The starting design is an antibody Fv modelled against Barstar, the inhibitor of barnase.

Target: MGIELELHSGRPRKGPSRTTLLRGSYAHGDALARALSALDRHGPGKLGWVDPYGDTMFNEQEAEVARQEVAVLVRNCSDEGQRAALLDLGVLLEACAATPGSYLWFMGD

Starting design: VH: QITLKESGPTLVKPTQTLTLTCTVSGFSVAKRIINWIRQPPGKALEWLGVINWNGMTEYNAAFMSRLTITKDNSKNQVVLTMNNMDPVDTATYYCARLDTRGSGSRLDYWGQGTLVTVSS VL: DIQMTQSPSSLSASVGDRVTITCKASQDIDEDLAWYQQKPGKAPKLLIYDADDRYTGVPDRFSGSGYGTDFTFTISSLQPEDIATYFCQQSLELPFTFGQGTKLEIK

Predicted structure:
């Protein structure tokens, strides 16, 4: 019951494919899922499209939009576990936005 | 067993509003993504819009602002509303589930479809 | 919007024949392509997704290939129950768009 993160240098392919994996984040999954579930789904934003029950991938342009959203969420977050998850997400979004051809993969349940 | 079933009127007059209901069983619309797609007679399928687990929607720009997709999680139903119907909107209307697991996505389950005829 | 162009528009073949249908995208869609079978009066049925992955329960005579803009759907040995219209769909971005279809008949 969580959202795990993986940064990939390109679109992950099906089957055994660890050749694109740049960085994984597996420690914040439950806290991240809780932080994202509280989003105002009527507002404009990429983070509202993250599927907690499936997989979602952001390219570098989507990651840049989401990075800006995370910065706002961190400022308004009072839960320490959720804040840590949001800060971790922000680092990965920044890396994705700065890496042409990369994808940030959100792995839901 | 997963099923989707479209229901609503089969005949609509020009300018009227169409309301179609997709009733789902075998999975929860609160945790899945439902699309509306139509097929005019003898023509290609046209994607109309989508509603995801949290109620966010996206619509095909070609249908502009005359589409609304809503859902009722307690009834496991998704509703399509399409205003200002025109004879060119005559089509079979489908609801379908989008599966996003893995690196891609696919429409893995479709309803049987309902033909909606728009004529005077 | 991404345009999907499918060929041929119709095809007649004998039982046991190998059948090939092509689909071309107006821009690079990686492997984000699905193939559907639609029998007369019925809903589409998913056969192939991600260009070459066979959906659960789909017979292995159905296959797909391709990457980028050019995609191929193959029935290795045509069966009588394969009479249908087949069409492709790109799933890279919204709006999802579909090929016009290939009507397959048995001679």

Every structure and binding effect here comes from computation, not measurement. Residues are numbered sequentially along each chain, without an antibody scheme.

Heavy W53 lies across target residues W49 through Y53, while CDR-H3 hydrogen-bonds to target D51 and D55. Light D30 and D32 form salt bridges with target R11, as light D52 and D53 do with target K14. Each candidate is built on and compared with the template, the best design so far.

## Candidate 1

Heavy N54 rests against target R41, heavy T100 hydrogen-bonds to target D51 and D55, and heavy R101 grazes the target around D55. What happens with N54->I, T100->R and R101->D?

Result: The candidate badly underperforms in silico and has no reliable pose. An aspartate near target D55 and D109 may be repelled, but no mutation can be singled out.

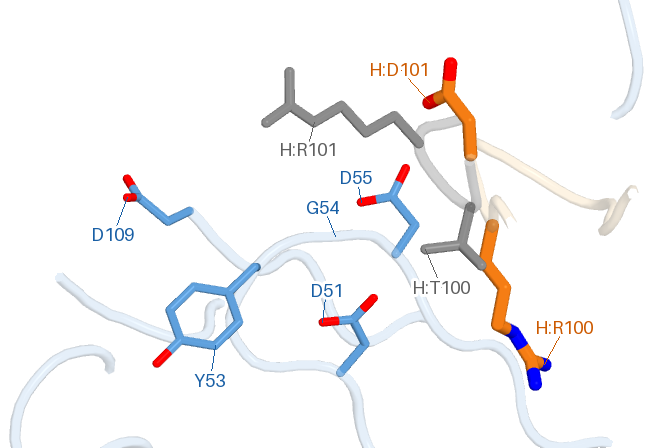
Heavy T100->R and R101->D near target D51, D55 and D109, with old side chains gray, new ones orange and target residues blue. The close-ups each come from a single predicted structure, whose polar contacts are dashed; some don't hold up in repeat predictions, and the text doesn't count them.

## Candidate 2

Light D53, in CDR-L2, pairs with target K14. What does reversing its charge with D53->K do?

Result: It is predicted to diminish binding sharply, leaving the pose uncertain. Two lysines probably repel where opposite charges attracted.

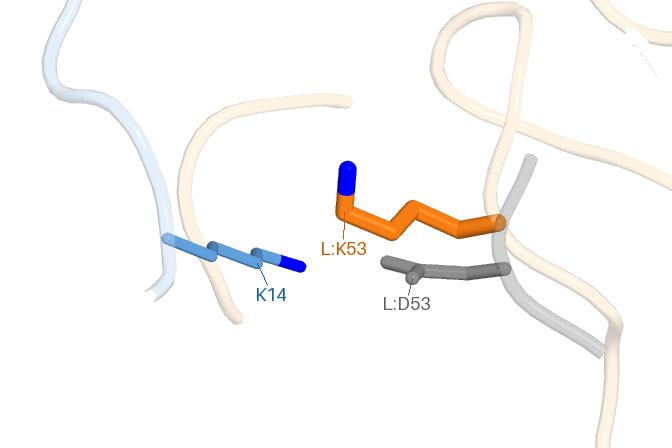
Light D53->K beside target K14.

## Candidate 3

Heavy M56, in CDR-H2, nestles against target R41, G48 and W49. How does M56->E fare?

Result: The mutation is computed to be very unfavorable, and the antibody cannot be placed confidently. Despite the nearby arginine, burying a charge against target W49 is probably costly.

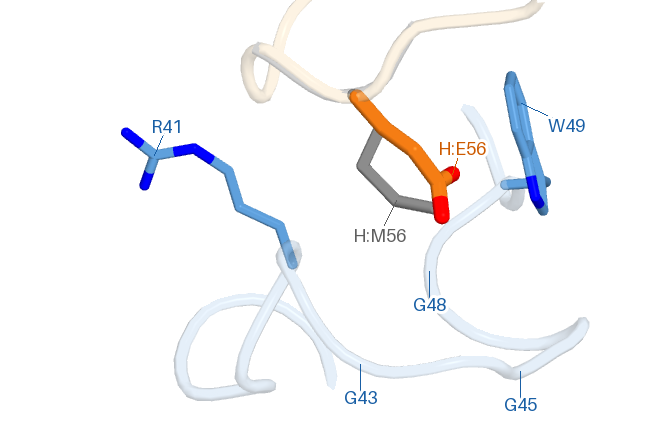
Heavy M56->E, laid onto the earlier design's pose, near target R41, G48 and W49.

## Candidate 4

Heavy K31 leans on target Y53, heavy T57 skims target W49, and heavy R101 brushes target Y53, G54, D55 and D109. What follows from K31->Y, T57->M and R101->H?

Result: Predicted binding is about unchanged, and the template stays. Heavy Y31 still meets target Y53, while heavy H101 hydrogen-bonds to that residue's backbone and contacts target G54. Losses may offset this: heavy T100 gives up its backbone bond to target D55, and light D53 its salt bridge.

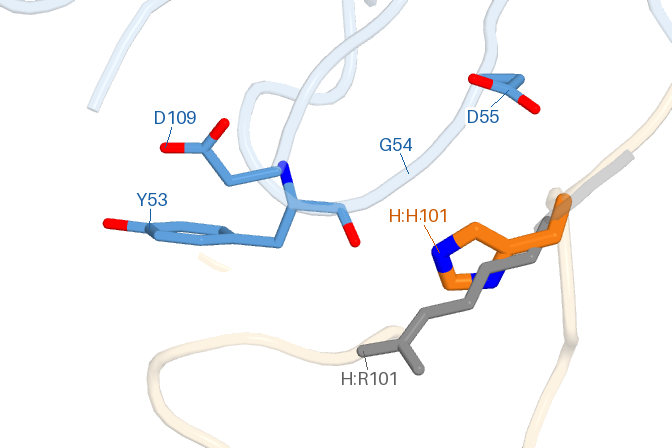
Heavy R101->H near target Y53, G54 and D55.

## Candidate 5

Heavy I33, in CDR-H1, only just reaches target D51. Does I33->Q matter?

Result: The candidate far outperforms the template in silico and replaces it. Heavy Q33 merely grazes target W49 and D51, but heavy N52 gains a hydrogen bond to the target G48 backbone. A neutral polar side chain may suit the nearby aspartate and let CDR-H2 settle, though its own contacts explain little.

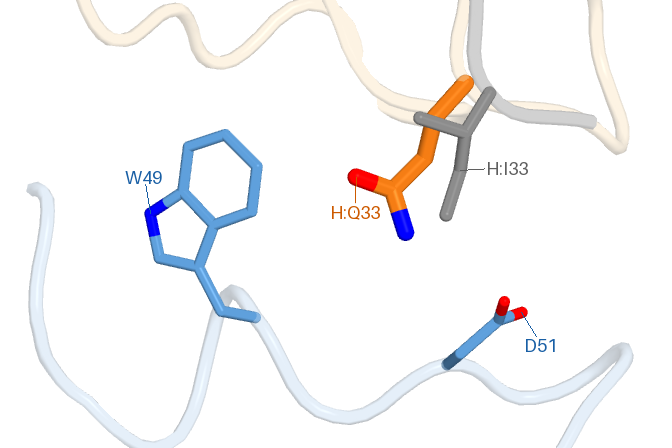
Heavy I33->Q near target W49 and D51.

## Candidate 6

Heavy T100, in CDR-H3, hydrogen-bonds to target D51 and pairs backbones with target D55. What if T100->V swaps its hydroxyl for a methyl?

Result: The candidate is predicted to bind worse. Valine keeps the backbone pairing and touches target G54 but cannot hydrogen-bond to D51, the likely cost. Heavy N52 also loses its bond to target G48.

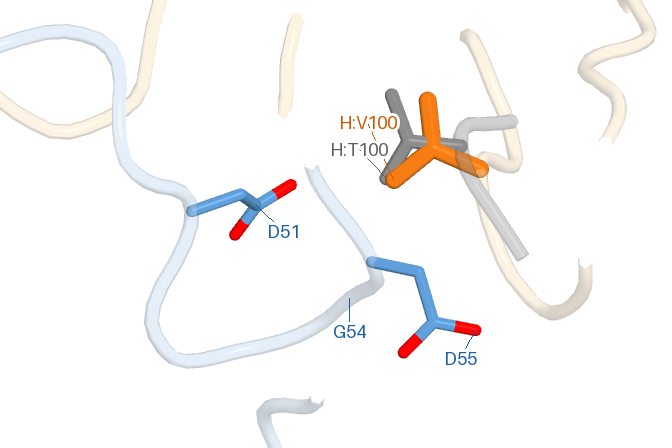
Heavy T100->V near target D51, G54 and D55.

## Candidate 7

Light P95, in CDR-L3, has no lasting contact with the target. What comes of P95->S?

Result: The mutation is computed to be roughly neutral and is not kept. Serine likewise stays off the target. Heavy N54 and M56 gain contacts with target L39 and D40 respectively, without evident benefit.

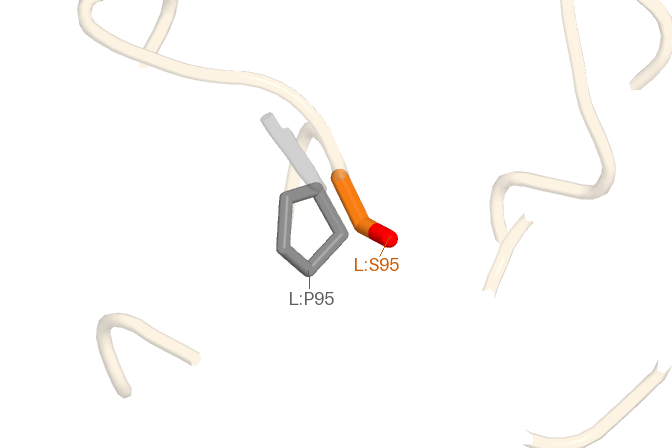
Light P95->S, with no target residue close enough to draw.

## Candidate 8

In the template, heavy N54 hydrogen-bonds to the target G48 backbone, heavy E58 lies against target W49, and heavy T100 bonds to target D51 and D55. What do N54->R, E58->K and T100->N do together?

Result: They are predicted to boost binding greatly, and all join heavy Q33 in the template. Heavy R54 hydrogen-bonds to the backbones of target L36, L39 and G48, as suits a long side chain rich in donors. Heavy N100 keeps threonine's bonds, adds one to the target D55 backbone and contacts G54. Heavy K58 stays on target W49, although near the like charge of target K46. The added bonds plausibly drive the gain, but the credit belongs to the set.

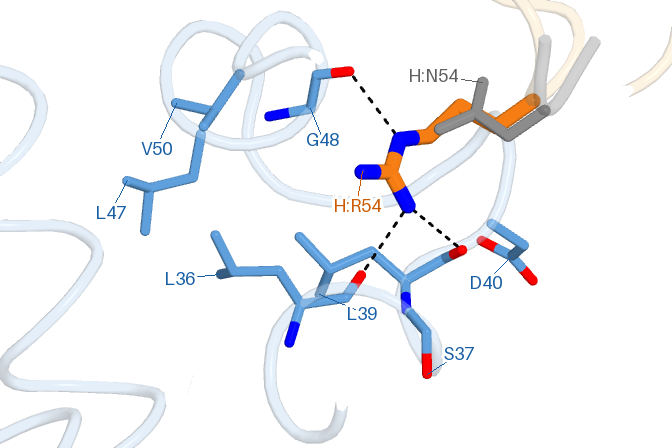
Heavy N54->R near target L36, L39 and G48.

## Candidate 9

Light D30, in CDR-L1, forms a salt bridge with target R11. What happens when D30->N removes the charge?

Result: The candidate roughly matches the template in silico and is not adopted. Asparagine hardly reaches target R11, so light D32 may be partner enough for that arginine.

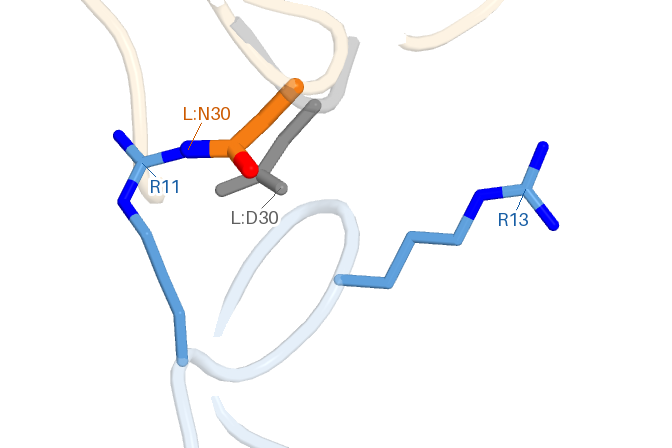
Light D30->N near target R11 and R13.

## Candidate 10

Heavy R32 and R101 both brush target Y53, while heavy N100 engages target D51, G54 and D55. How do R32->K, N100->S and R101->K compare?

Result: Together they are computed to be unfavorable. The lysines remain peripheral. Serine keeps the bond to target D51 and the backbone pairing, but loses the G54 contact and the additional bond to D55, which may account for the decline.

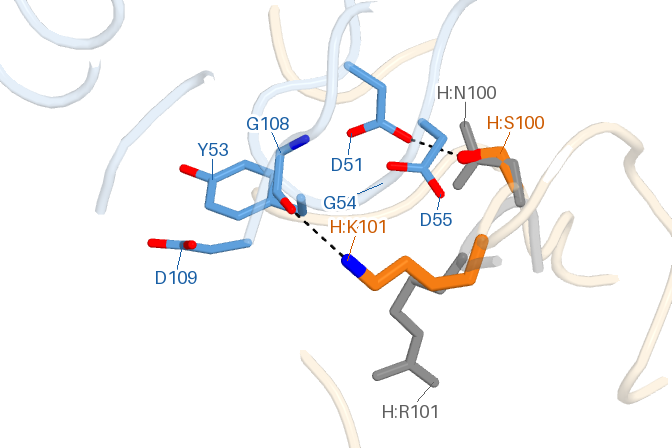
Heavy N100->S and R101->K near target D51, G54 and D55.

## Candidate 11

Heavy N52, in CDR-H2, hydrogen-bonds to the target G48 backbone and sits against W49. What does the similarly sized N52->L do?

Result: The candidate is predicted to bind far worse, with no dependable pose. Leucine's side chain cannot hydrogen-bond, suggesting that the amide matters beyond its size.

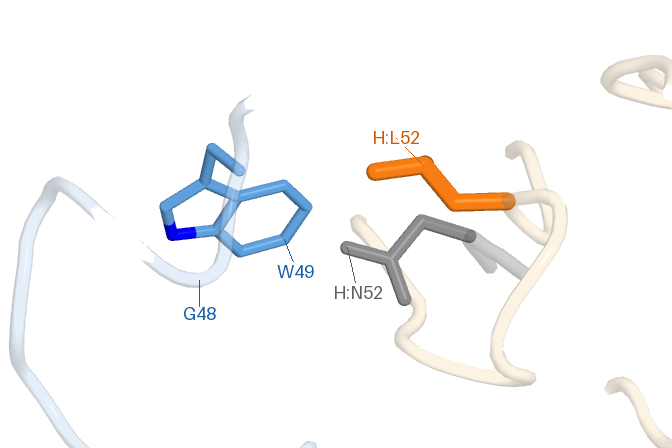
Heavy N52->L near target G48 and W49.

## Candidate 12

Heavy Q33 skims target W49 and D51, heavy R54 bonds to the target backbone, and heavy K58 touches target W49. What follows from Q33->I, R54->N and K58->E?

Result: These reversions strongly underperform in silico. Heavy N54 merely rests on target R41, heavy N52 loses its bond to target G48, and heavy V50 and N52 come off target W49. Heavy N100, the only mutation left, apparently cannot sustain the gains alone.

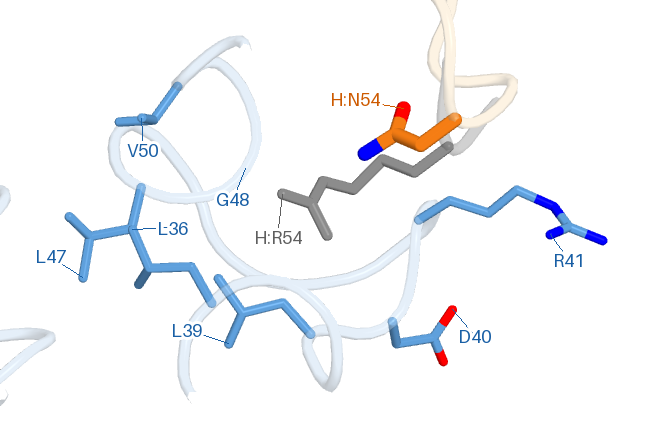
Heavy R54->N near target L36, L39, R41 and G48.

## Candidate 13

Heavy Q33 lightly touches target W49 and D51. How does an acid, Q33->D, fare here?

Result: It is predicted to diminish binding severely. The aspartate sits close to target D51, and repulsion probably shifts the neighbouring loop: heavy W53 loses contact with target W49 and V50, and heavy R54 no longer packs against target L39.

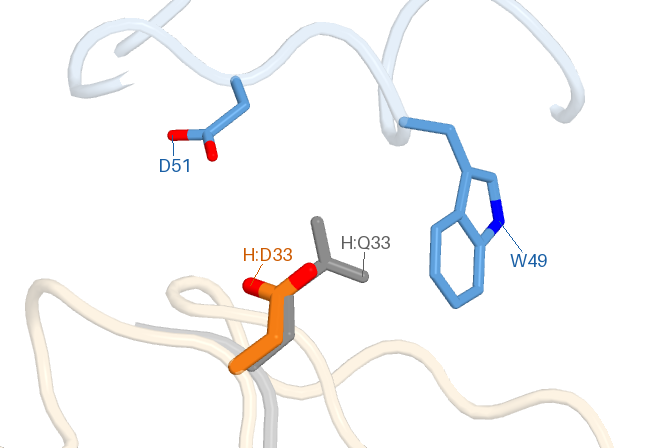
Heavy Q33->D near target W49 and D51.

## Candidate 14

Heavy N100 hydrogen-bonds to target D51 and D55 and lies against G54. What is the effect of N100->E?

Result: This is computed to be highly unfavorable. The backbone pairing with target D55 survives, but a negative charge now faces D51, likely turning a hydrogen bond into repulsion.

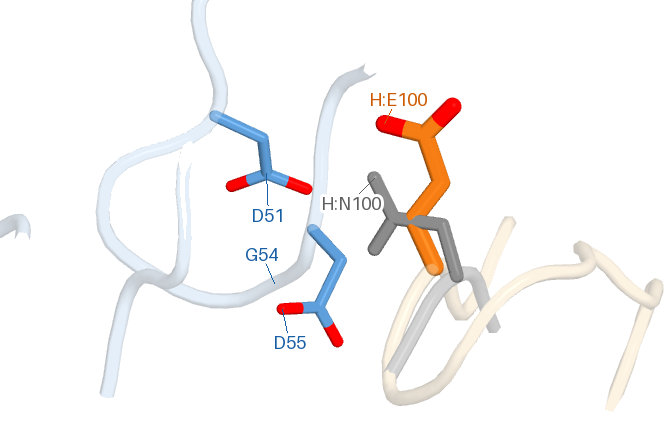
Heavy N100->E near target D51, G54 and D55.

## Candidate 15

Heavy Q33 makes only glancing contact with target W49 and D51. What about a positive charge, Q33->R?

Result: The candidate is predicted to bind worse, although arginine forms a salt bridge with target D51 and lies against W49. The contacts do not explain this. Its bulk, or the cost of shedding water, may outweigh them.

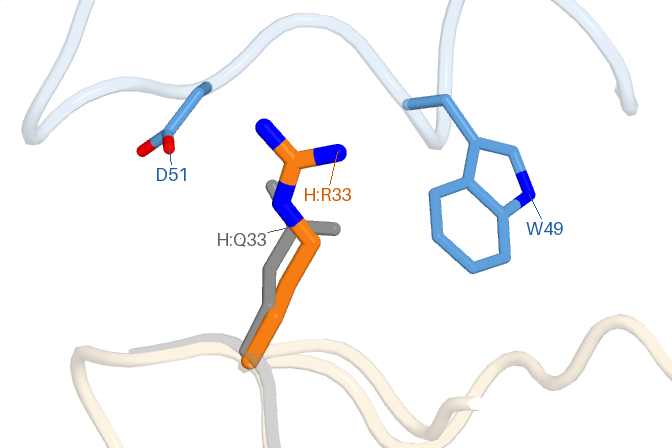
Heavy Q33->R near target W49 and D51.

## Candidate 16

Heavy K31 touches target Y53, heavy M56 covers target R41, G48 and W49, and heavy K58 also meets W49. What do K31->I, M56->R and K58->A bring?

Result: The combination underperforms by a wide margin in silico. Yet the packing contacts persist, heavy R56 hydrogen-bonds to the backbones of target D40, G43, P44 and G45, and heavy R32 to that of target Y53. Light D30 loses its salt bridge, but candidate 9 tolerates that. Burying a charge at heavy 56 is a possible cause, not isolated here.

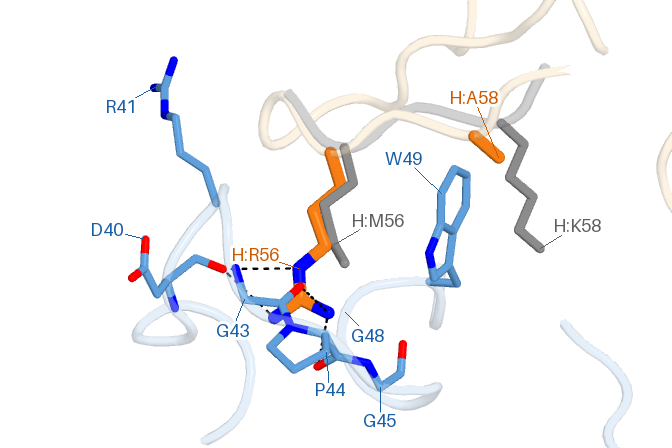
Heavy M56->R and K58->A near target D40, R41, G45 and W49.

## Candidate 17

Heavy K31 rests on target Y53, heavy Q33 grazes target W49 and D51, and light L92, in CDR-L3, skims target R11. What happens with heavy K31->L, heavy Q33->R and light L92->D?

Result: The set is predicted to diminish binding greatly. Heavy R33 forms a salt bridge with target D51, and light D92 with target R11. Heavy L31 still meets target Y53, but heavy W53 no longer does. The arginine, unfavorable alone, probably contributes.

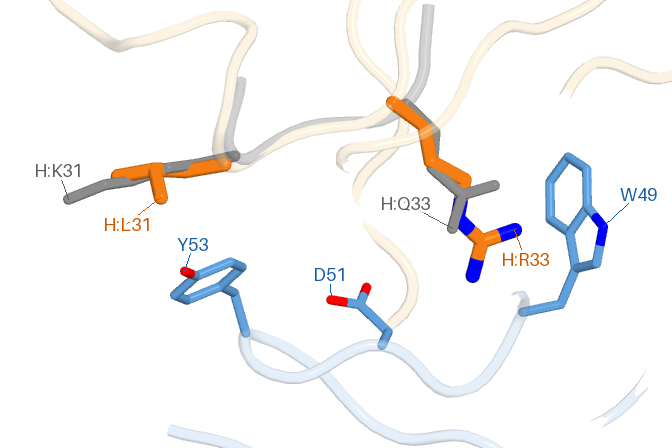
Heavy Q33->R and K31->L near target W49, D51 and Y53.

## Candidate 18

Light D53 forms a salt bridge with target K14. Does lengthening it with D53->E make a difference?

Result: Computed binding holds about level, and the template stays. Glutamate keeps the bridge and lies along the lysine, suggesting that charge matters more than length here.

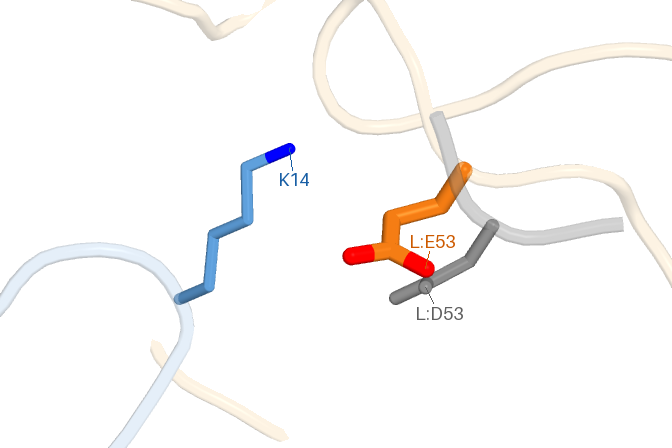
Light D53->E beside target K14.

## The final design and what the target wants

The best design is candidate 8, carrying heavy I33->Q, N54->R, E58->K and T100->N. It is predicted to bind far better than the start, with a confidently modelled interface.

Final design: VH: QITLKESGPTLVKPTQTLTLTCTVSGFSVAKRQINWIRQPPGKALEWLGVINWRGMTKYNAAFMSRLTITKDNSKNQVVLTMNNMDPVDTATYYCARLDNRGSGSRLDYWGQGTLVTVSS VL: DIQMTQSPSSLSASVGDRVTITCKASQDIDEDLAWYQQKPGKAPKLLIYDADDRYTGVPDRFSGSGYGTDFTFTISSLQPEDIATYFCQQSLELPFTFGQGTKLEIK

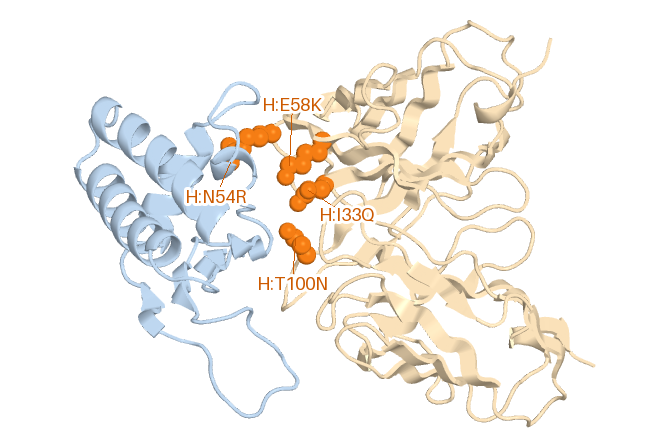
The final complex, with the target pale blue, the binder pale orange and side chains that differ from the start as orange spheres.

Around target G48 and W49, the predictions favor a CDR-H2 that combines packing with hydrogen bonds to the target backbone. Heavy W53 and M56 supply the nonpolar surface, while heavy N52 and R54 supply the donors. Heavy R54 and K58 are supported only as part of a set, and heavy W53 is never varied.

Beside target D51, the predictions favor neutral polar side chains: glutamine at heavy 33 and a hydrogen-bond donor such as asparagine at heavy 100. Opposite target R11 and K14 they favor an acidic light-chain surface, with either acid serving at light 53 and the charge at light 30 dispensable.

They disfavor acids at heavy 33, 56 and 100, arginine at heavy 33, lysine at light 53, and nonpolar replacements for the donors at heavy 52 and 100. Added salt bridges and hydrogen bonds do not by themselves ensure better predicted binding.